# A nanobody against a DUF5348 domain

An exposed phenylalanine marked the site, lying on a strand amid glycines and acidic side chains. It belonged to the target, a DUF5348 domain-containing protein from Ktedonobacterales.

Target sequence: MRKRVREGILIRDENKRYCLHELGVPLERALTFTSGYSAEIWLNREWIAGCIEGDGQDYWFFVEGGRRFLLPEHMKARYTELH

Starting nanobody: QVQLQESGGGLVQAGGSLRLSCAASGSTDGIVRQGWYRQAPGKLRELVAAIFNNGGIFYADSVKGRFTISRDNAKNTVYLQMNSLKAEDTAVYYCNAMFRVGRFFERYWGQGTQVTVSS

All structures and outcomes here were computed, and none was measured in a laboratory. Numbering runs sequentially along each chain, without an antibody scheme.

That phenylalanine, target Phe62, met the binder's Leu47, Phe52 and Phe58. The binder's framework lay against target Ser35 and Glu53 to Gly56, and its binding loops, CDR1 to CDR3, supplied the other contacts. Each step edited the best design so far, called the working design.

## CDR3 and the target's glycine-rich surface

The first step changed asparagine 54 to lysine in CDR2, and phenylalanine 105 to serine and arginine 107 to valine in CDR3. Asn54 and Arg107 had hydrogen-bonded to the backbones of target Gly65 and Gly36, respectively. Phe105 had covered target Gly50 and Cys51, with a backbone hydrogen bond to Ser38.

Probably, going by the prediction, these edits left the binder holding far less tightly, and they were dropped. No reliable bound arrangement emerged. Smaller CDR3 side chains may have left surface uncovered, but no single edit could be blamed.

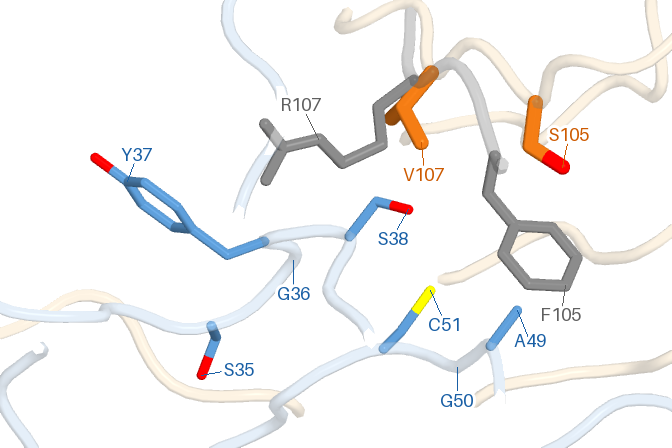
Phenylalanine 105 to serine and arginine 107 to valine, overlaid on the earlier pose near target Gly36, Ser38, Gly50 and Cys51, with old side chains gray, new ones orange and target residues blue. In every panel, a dashed line is a polar contact in that particular model; the description keeps to bonds found in a majority of the models.

Next came arginine 100 to glutamine in CDR3, where the arginine had formed a salt bridge with target Glu64. The predicted consequence was preserved binding, and the working design stood. Gln100 only grazed Glu64, suggesting that the bridge was worth little, as is common for charge pairs exposed to water.

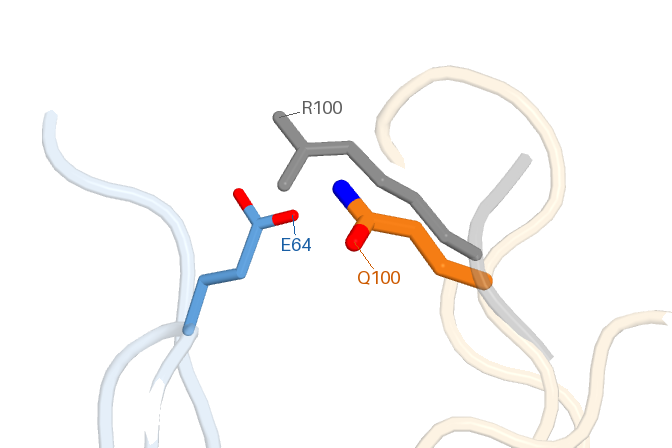
Arginine 100 to glutamine beside target Glu64.

## CDR1

Valine 32 to asparagine altered a residue with no lasting target contact. By the model's reckoning, the variant was a stronger binder than the working design, and replaced it. Asn32 made no lasting contact either. Elsewhere, binder Arg103 settled against target Ala49, while binder Glu46 lost its hydrogen bond to target Gly56. These contacts did not explain the gain.

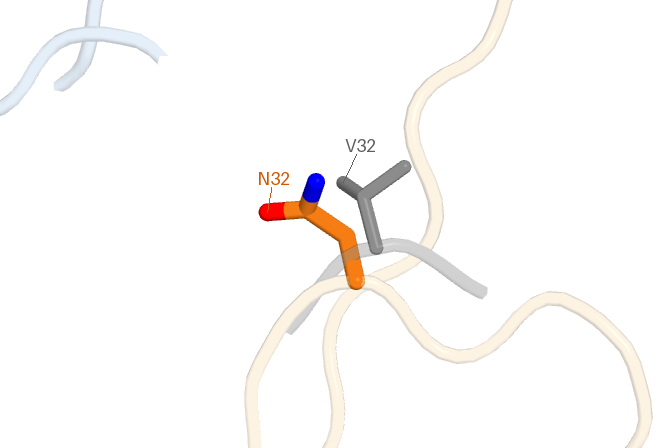
Valine 32 to asparagine, with no target residue near enough to draw.

## CDR2 around target Phe62

Phenylalanine 58 to tyrosine added a hydroxyl to a ring that rested on target Trp60, Phe62 and Arg68. If tested, the variant would be expected to come out behind the working design, so Phe58 stayed. Tyr58 kept Phe62 and Arg68 but left Trp60, and framework packing on target Asp55 and Gly56 was lost. Accommodating the hydroxyl may have shifted the binder.

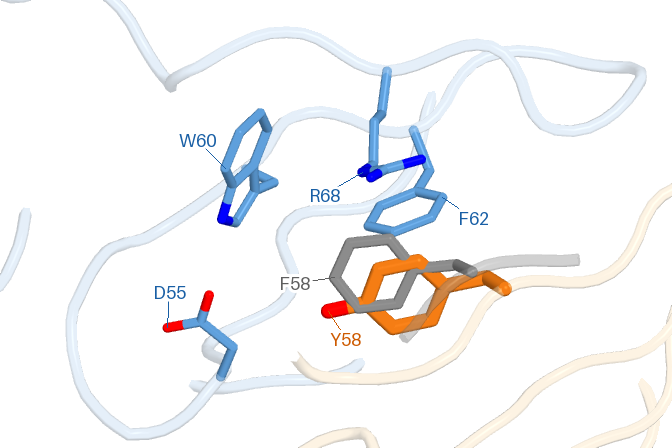
Phenylalanine 58 to tyrosine among target Asp55, Trp60, Phe62 and Arg68.

Phenylalanine 52 to tryptophan enlarged a ring lying against target Phe62 and Gly66. Judged against the working design, the variant's modelled hold was firmer, and the edit was kept. Trp52 also covered target Gly65, and binder Phe58 reached target Asp55, although binder Asn54 lost its hydrogen bond. Glycines leave the backbone accessible, which likely suited a broad, flat ring.

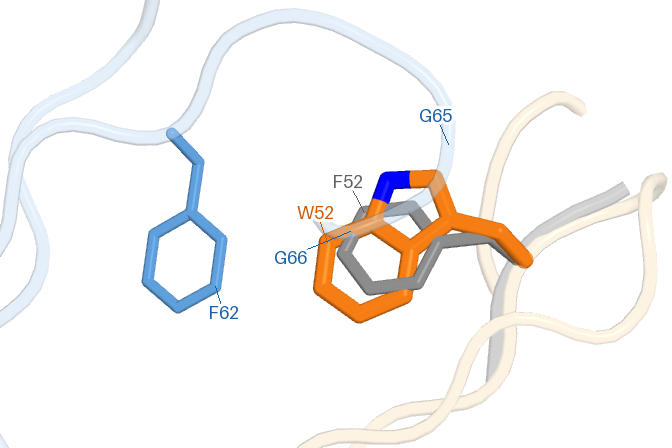
Phenylalanine 52 to tryptophan against target Phe62, Gly65 and Gly66.

## The loops and the target's glutamates

One step combined arginine 33 to asparagine, tryptophan 52 to aspartate, isoleucine 57 to glutamine and arginine 103 to leucine. Arg33 in CDR1 had paired with target Glu53, and Arg103 in CDR3 with target Glu40. Trp52 had covered the Phe62 patch, while Ile57 only brushed target Arg68.

In the prediction, these edits probably left binding far weaker, and none was kept. The model could not place the binder with confidence. Losing salt bridges and a large ring while adding negative charge near an acidic surface was a plausible combined cause.

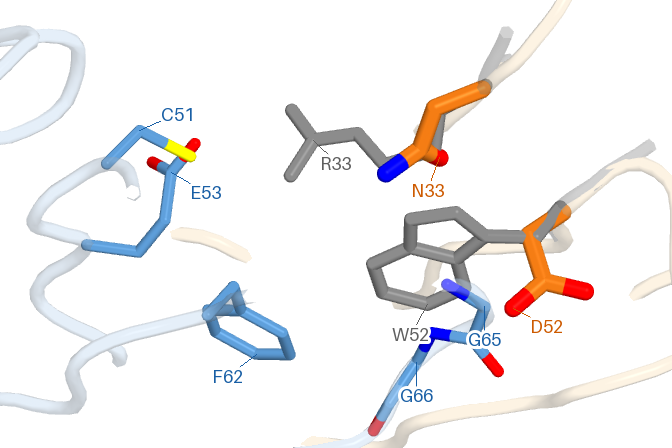
Tryptophan 52 to aspartate and arginine 33 to asparagine, overlaid on the earlier pose near target Glu53, Phe62, Gly65 and Gly66.

Another changed asparagine 54 to lysine, phenylalanine 58 to tryptophan, arginine 100 to leucine and phenylalanine 105 to arginine. On the target, the old residues had touched Gly65, the Phe62 patch, Glu64 and the surface around Gly50, respectively. The computed consequence was preserved binding, with no edit carried forward.

Lys54 and Leu100 had no lasting contacts, while Trp58 lay on target Asp55, Phe62 and Arg68. Arg105 retained the old contacts, adding packing on target Ala49 and a hydrogen bond to the backbone of Val63. Its long side chain apparently stood in for the ring, though gains and losses may have cancelled.

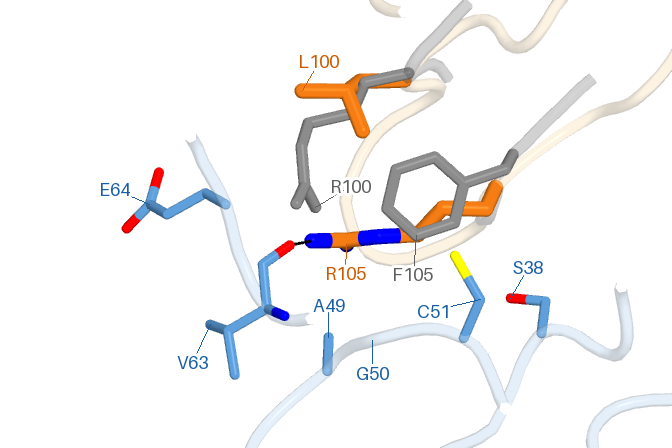
Phenylalanine 105 to arginine and arginine 100 to leucine near target Ser38, Gly50, Val63 and Glu64.

Within CDR3, methionine 98 to glutamine came with arginine 103 to lysine, phenylalanine 104 to isoleucine and arginine 107 to histidine. On the target, Met98 had touched Cys51; Arg103 had met Glu40, Trp47 and Ala49; Phe104 had rested on Thr80; and Arg107 had engaged Gly36 and Glu53. By the model's reckoning, this was a stronger binder, and it became the working design.

Lys103 kept the Glu40 salt bridge, Ile104 kept Thr80, and His107 kept Gly36 without the Glu53 bridge. Gln98 scarcely reached Cys51. Binder Phe105 gained packing on target Ser38 and Ala49, so the loop may have seated better as a whole.

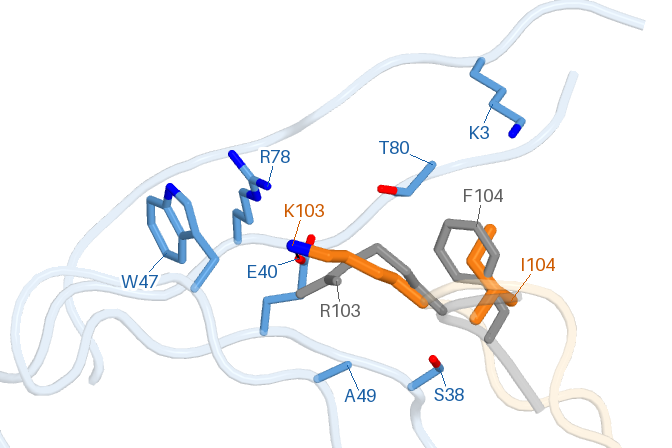
Arginine 103 to lysine and phenylalanine 104 to isoleucine near target Glu40, Ala49, Arg78 and Thr80.

## CDR1 and CDR2

Aspartate 29 to serine removed a CDR1 charge that had no steady partner on the target. If tested, it would be expected to come out level with the working design, which kept Asp29. Ser29 also found no partner, consistent with a position outside the interface.

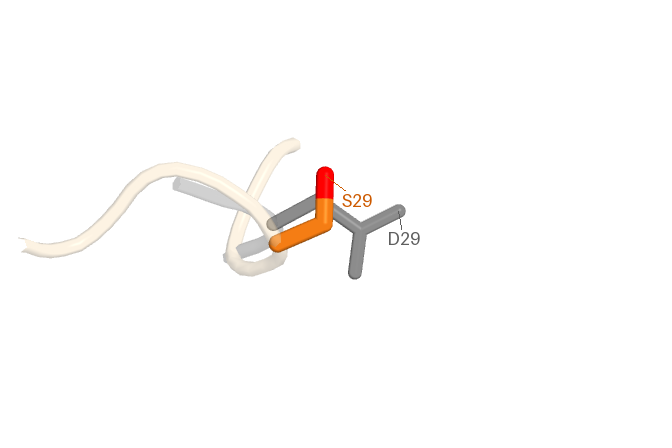
Aspartate 29 to serine, with no target residue near enough to draw.

Phenylalanine 58 to threonine replaced the ring lying on target Asp55, Phe62 and Arg68. Judged against the working design, the predicted hold was far looser, and the edit was discarded. No dependable pose remained. A short, polar side chain presumably could not span that patch.

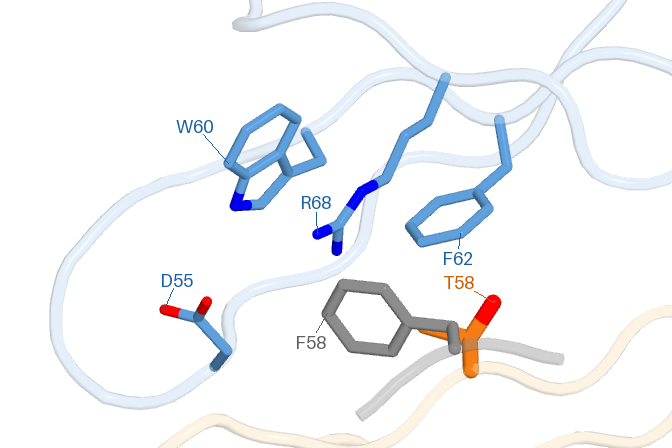
Phenylalanine 58 to threonine near target Asp55, Trp60, Phe62 and Arg68.

Asparagine 53 to serine, glycine 56 to threonine and phenylalanine 58 to tryptophan then came together. Binder Asn53 had lacked lasting contacts, binder Gly56 had skimmed target Gly65, and Phe58 had covered the patch just described. According to the model, the edits probably left the binder holding more tightly, and all were adopted.

Thr56 and the unchanged Asn54 now hydrogen-bonded to the backbone of target Gly65. Trp58 kept the old ring's partners, Ser53 stayed free, and binder Lys103 lost its salt bridge. The new hydrogen bonds, with others from the framework, may have helped, but no edit was isolated.

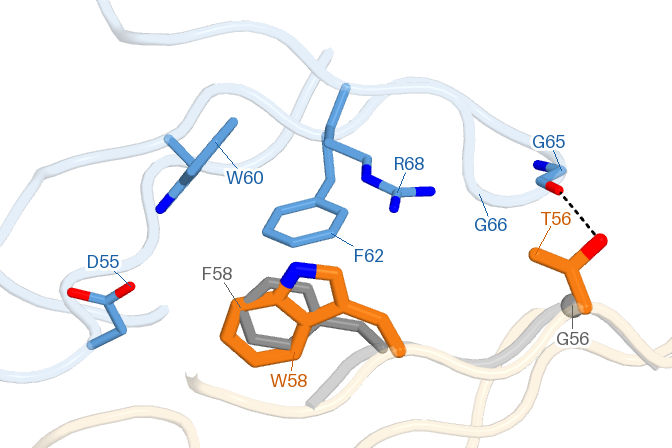
Phenylalanine 58 to tryptophan and glycine 56 to threonine near target Asp55, Phe62, Gly65 and Arg68.

## The CDR2 and CDR3 flanks

The following step changed threonine 56 to asparagine, tryptophan 58 to phenylalanine and lysine 103 to arginine. Thr56 had bonded to target Gly65, Trp58 had covered the Phe62 patch, and Lys103 had met target Glu40, Trp47 and Ala49. The modelled consequence was preserved binding, leaving the working design unchanged. Asn56 kept the hydrogen bond, Phe58 lacked the contact with target Asp55, and Arg103 restored the Glu40 bridge. Similar side chains seemed to do similar work.

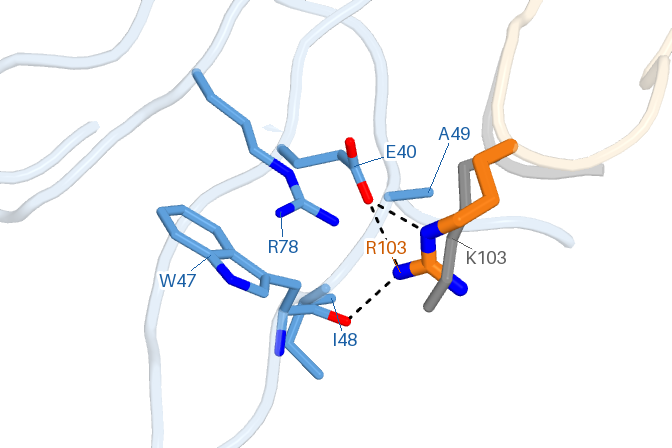
Lysine 103 to arginine near target Glu40, Trp47, Ala49 and Arg78.

Isoleucine 104 to leucine moved a branch in a side chain touching target Thr80 and Leu82. By the model's reckoning, the variant was a weaker binder, so Ile104 stayed. Leu104 reached only Thr80, and neighbouring Lys103 lost target Glu40, Trp47 and Ala49. Because these isomers are similarly hydrophobic, shape was the likely cause.

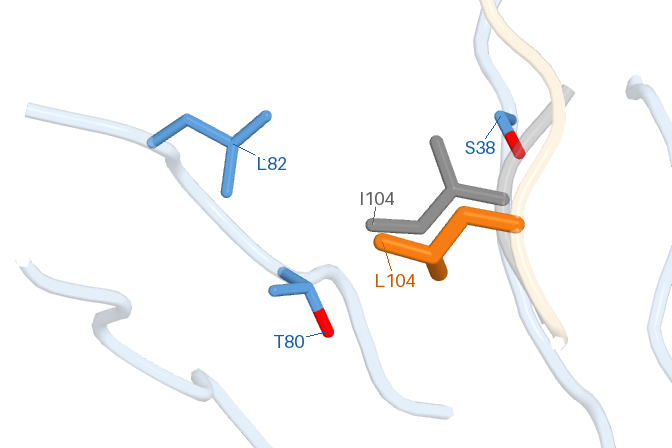
Isoleucine 104 to leucine near target Ser38, Thr80 and Leu82.

Threonine 56 to arginine lengthened a residue bonded to the backbone of target Gly65. If tested, it should, by prediction, come out level with the working design, and it was not adopted. Arg56 kept that bond and leaned on target Gly66. The position apparently accepted hydrogen-bond donors of quite different sizes.

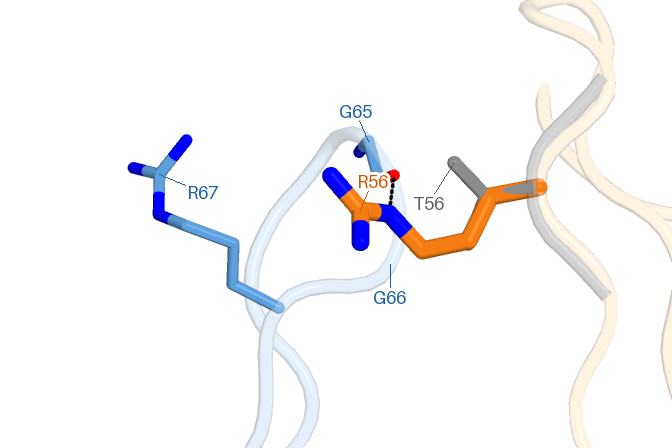
Threonine 56 to arginine beside target Gly65, Gly66 and Arg67.

Tryptophan 58 to methionine put a flexible chain where the ring had met target Asp55, Phe62 and Arg68. Judged against the working design, the computed hold was far looser, and Trp58 remained. Met58 touched only Phe62. Binder Glu46 lost target Asp55 and Gly56, and binder Leu47 lost its backbone pairing with target Gly54. The ring may therefore have braced the adjoining framework contacts.

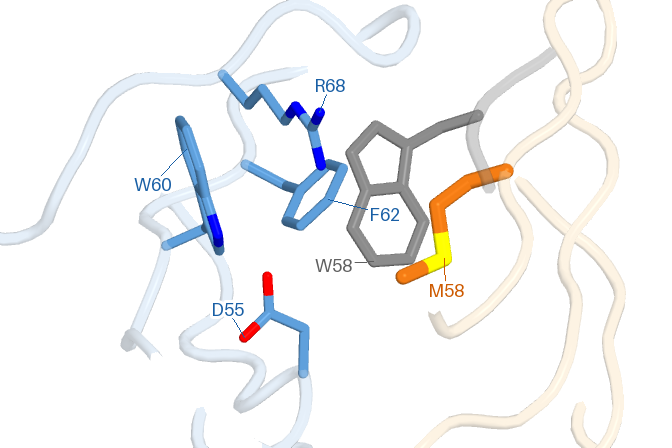
Tryptophan 58 to methionine among target Asp55, Trp60, Phe62 and Arg68.

Asparagine 54 to serine came with glutamine 98 to glutamate, arginine 100 to asparagine and lysine 103 to arginine. On the target, Asn54 had bonded to Gly65, Gln98 had brushed Cys51, Arg100 had paired with Glu64, and Lys103 had met Glu40, Trp47 and Ala49. Probably, as modelled, the edits left binding far weaker, and they were dropped.

Ser54 and the unchanged Thr56 lacked the Gly65 bonds, while Glu98 still only brushed Cys51. Asn100 hydrogen-bonded to Glu64, and Arg103 bridged to Glu40 but left Trp47 and Ala49. Since losing Arg100 and restoring Arg103 had each been tolerated earlier, the missing Gly65 bonds or the added negative charge were plausible, unproven causes.

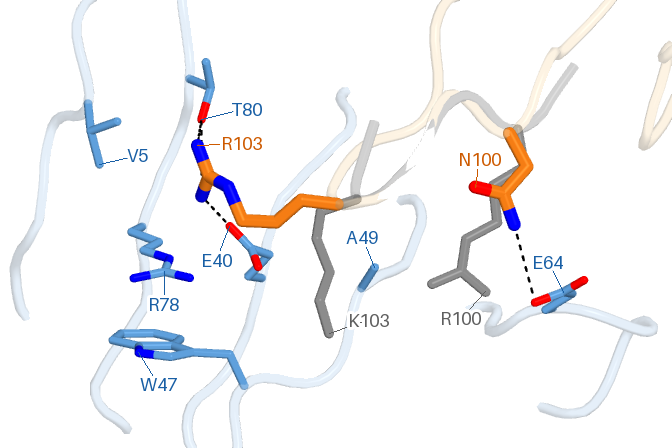
Lysine 103 to arginine and arginine 100 to asparagine near target Glu40, Trp47, Ala49 and Glu64.

## The whole interface

The best design carried Asn32, Trp52, Ser53, Thr56, Trp58, Gln98, Lys103, Ile104 and His107. It was predicted to bind far better than the start, with a confidently modelled interface.

Final sequence: QVQLQESGGGLVQAGGSLRLSCAASGSTDGINRQGWYRQAPGKLRELVAAIWSNGTIWYADSVKGRFTISRDNAKNTVYLQMNSLKAEDTAVYYCNAQFRVGKIFEHYWGQGTQVTVSS

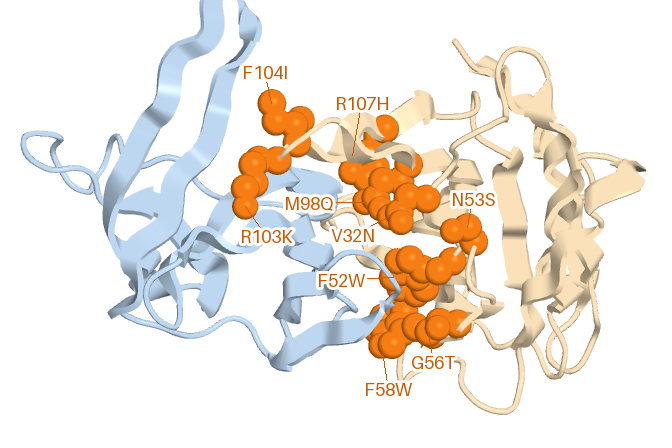
The final complex, with the target pale blue, the binder pale orange and side chains differing from the start as orange spheres.

The predictions favored aromatic rings around target Phe62: tryptophan at binder position 52, and tryptophan or phenylalanine at 58. They also favored designs with hydrogen-bond donors at 54 and 56 facing target Gly65. In CDR3, they supported a positive side chain at 103, isoleucine at 104 and a large side chain at 105, whereas the salt bridge from 100 appeared dispensable.

Binder Arg33 and Tyr37 held target Glu53, and framework residues 44 to 47 supplied packing and backbone hydrogen bonds, though none was edited alone. The predictions argued against tyrosine, and especially threonine or methionine, at 58, and against leucine at 104. They also disfavored combinations that stripped contacts while adding negative charge against this acidic site.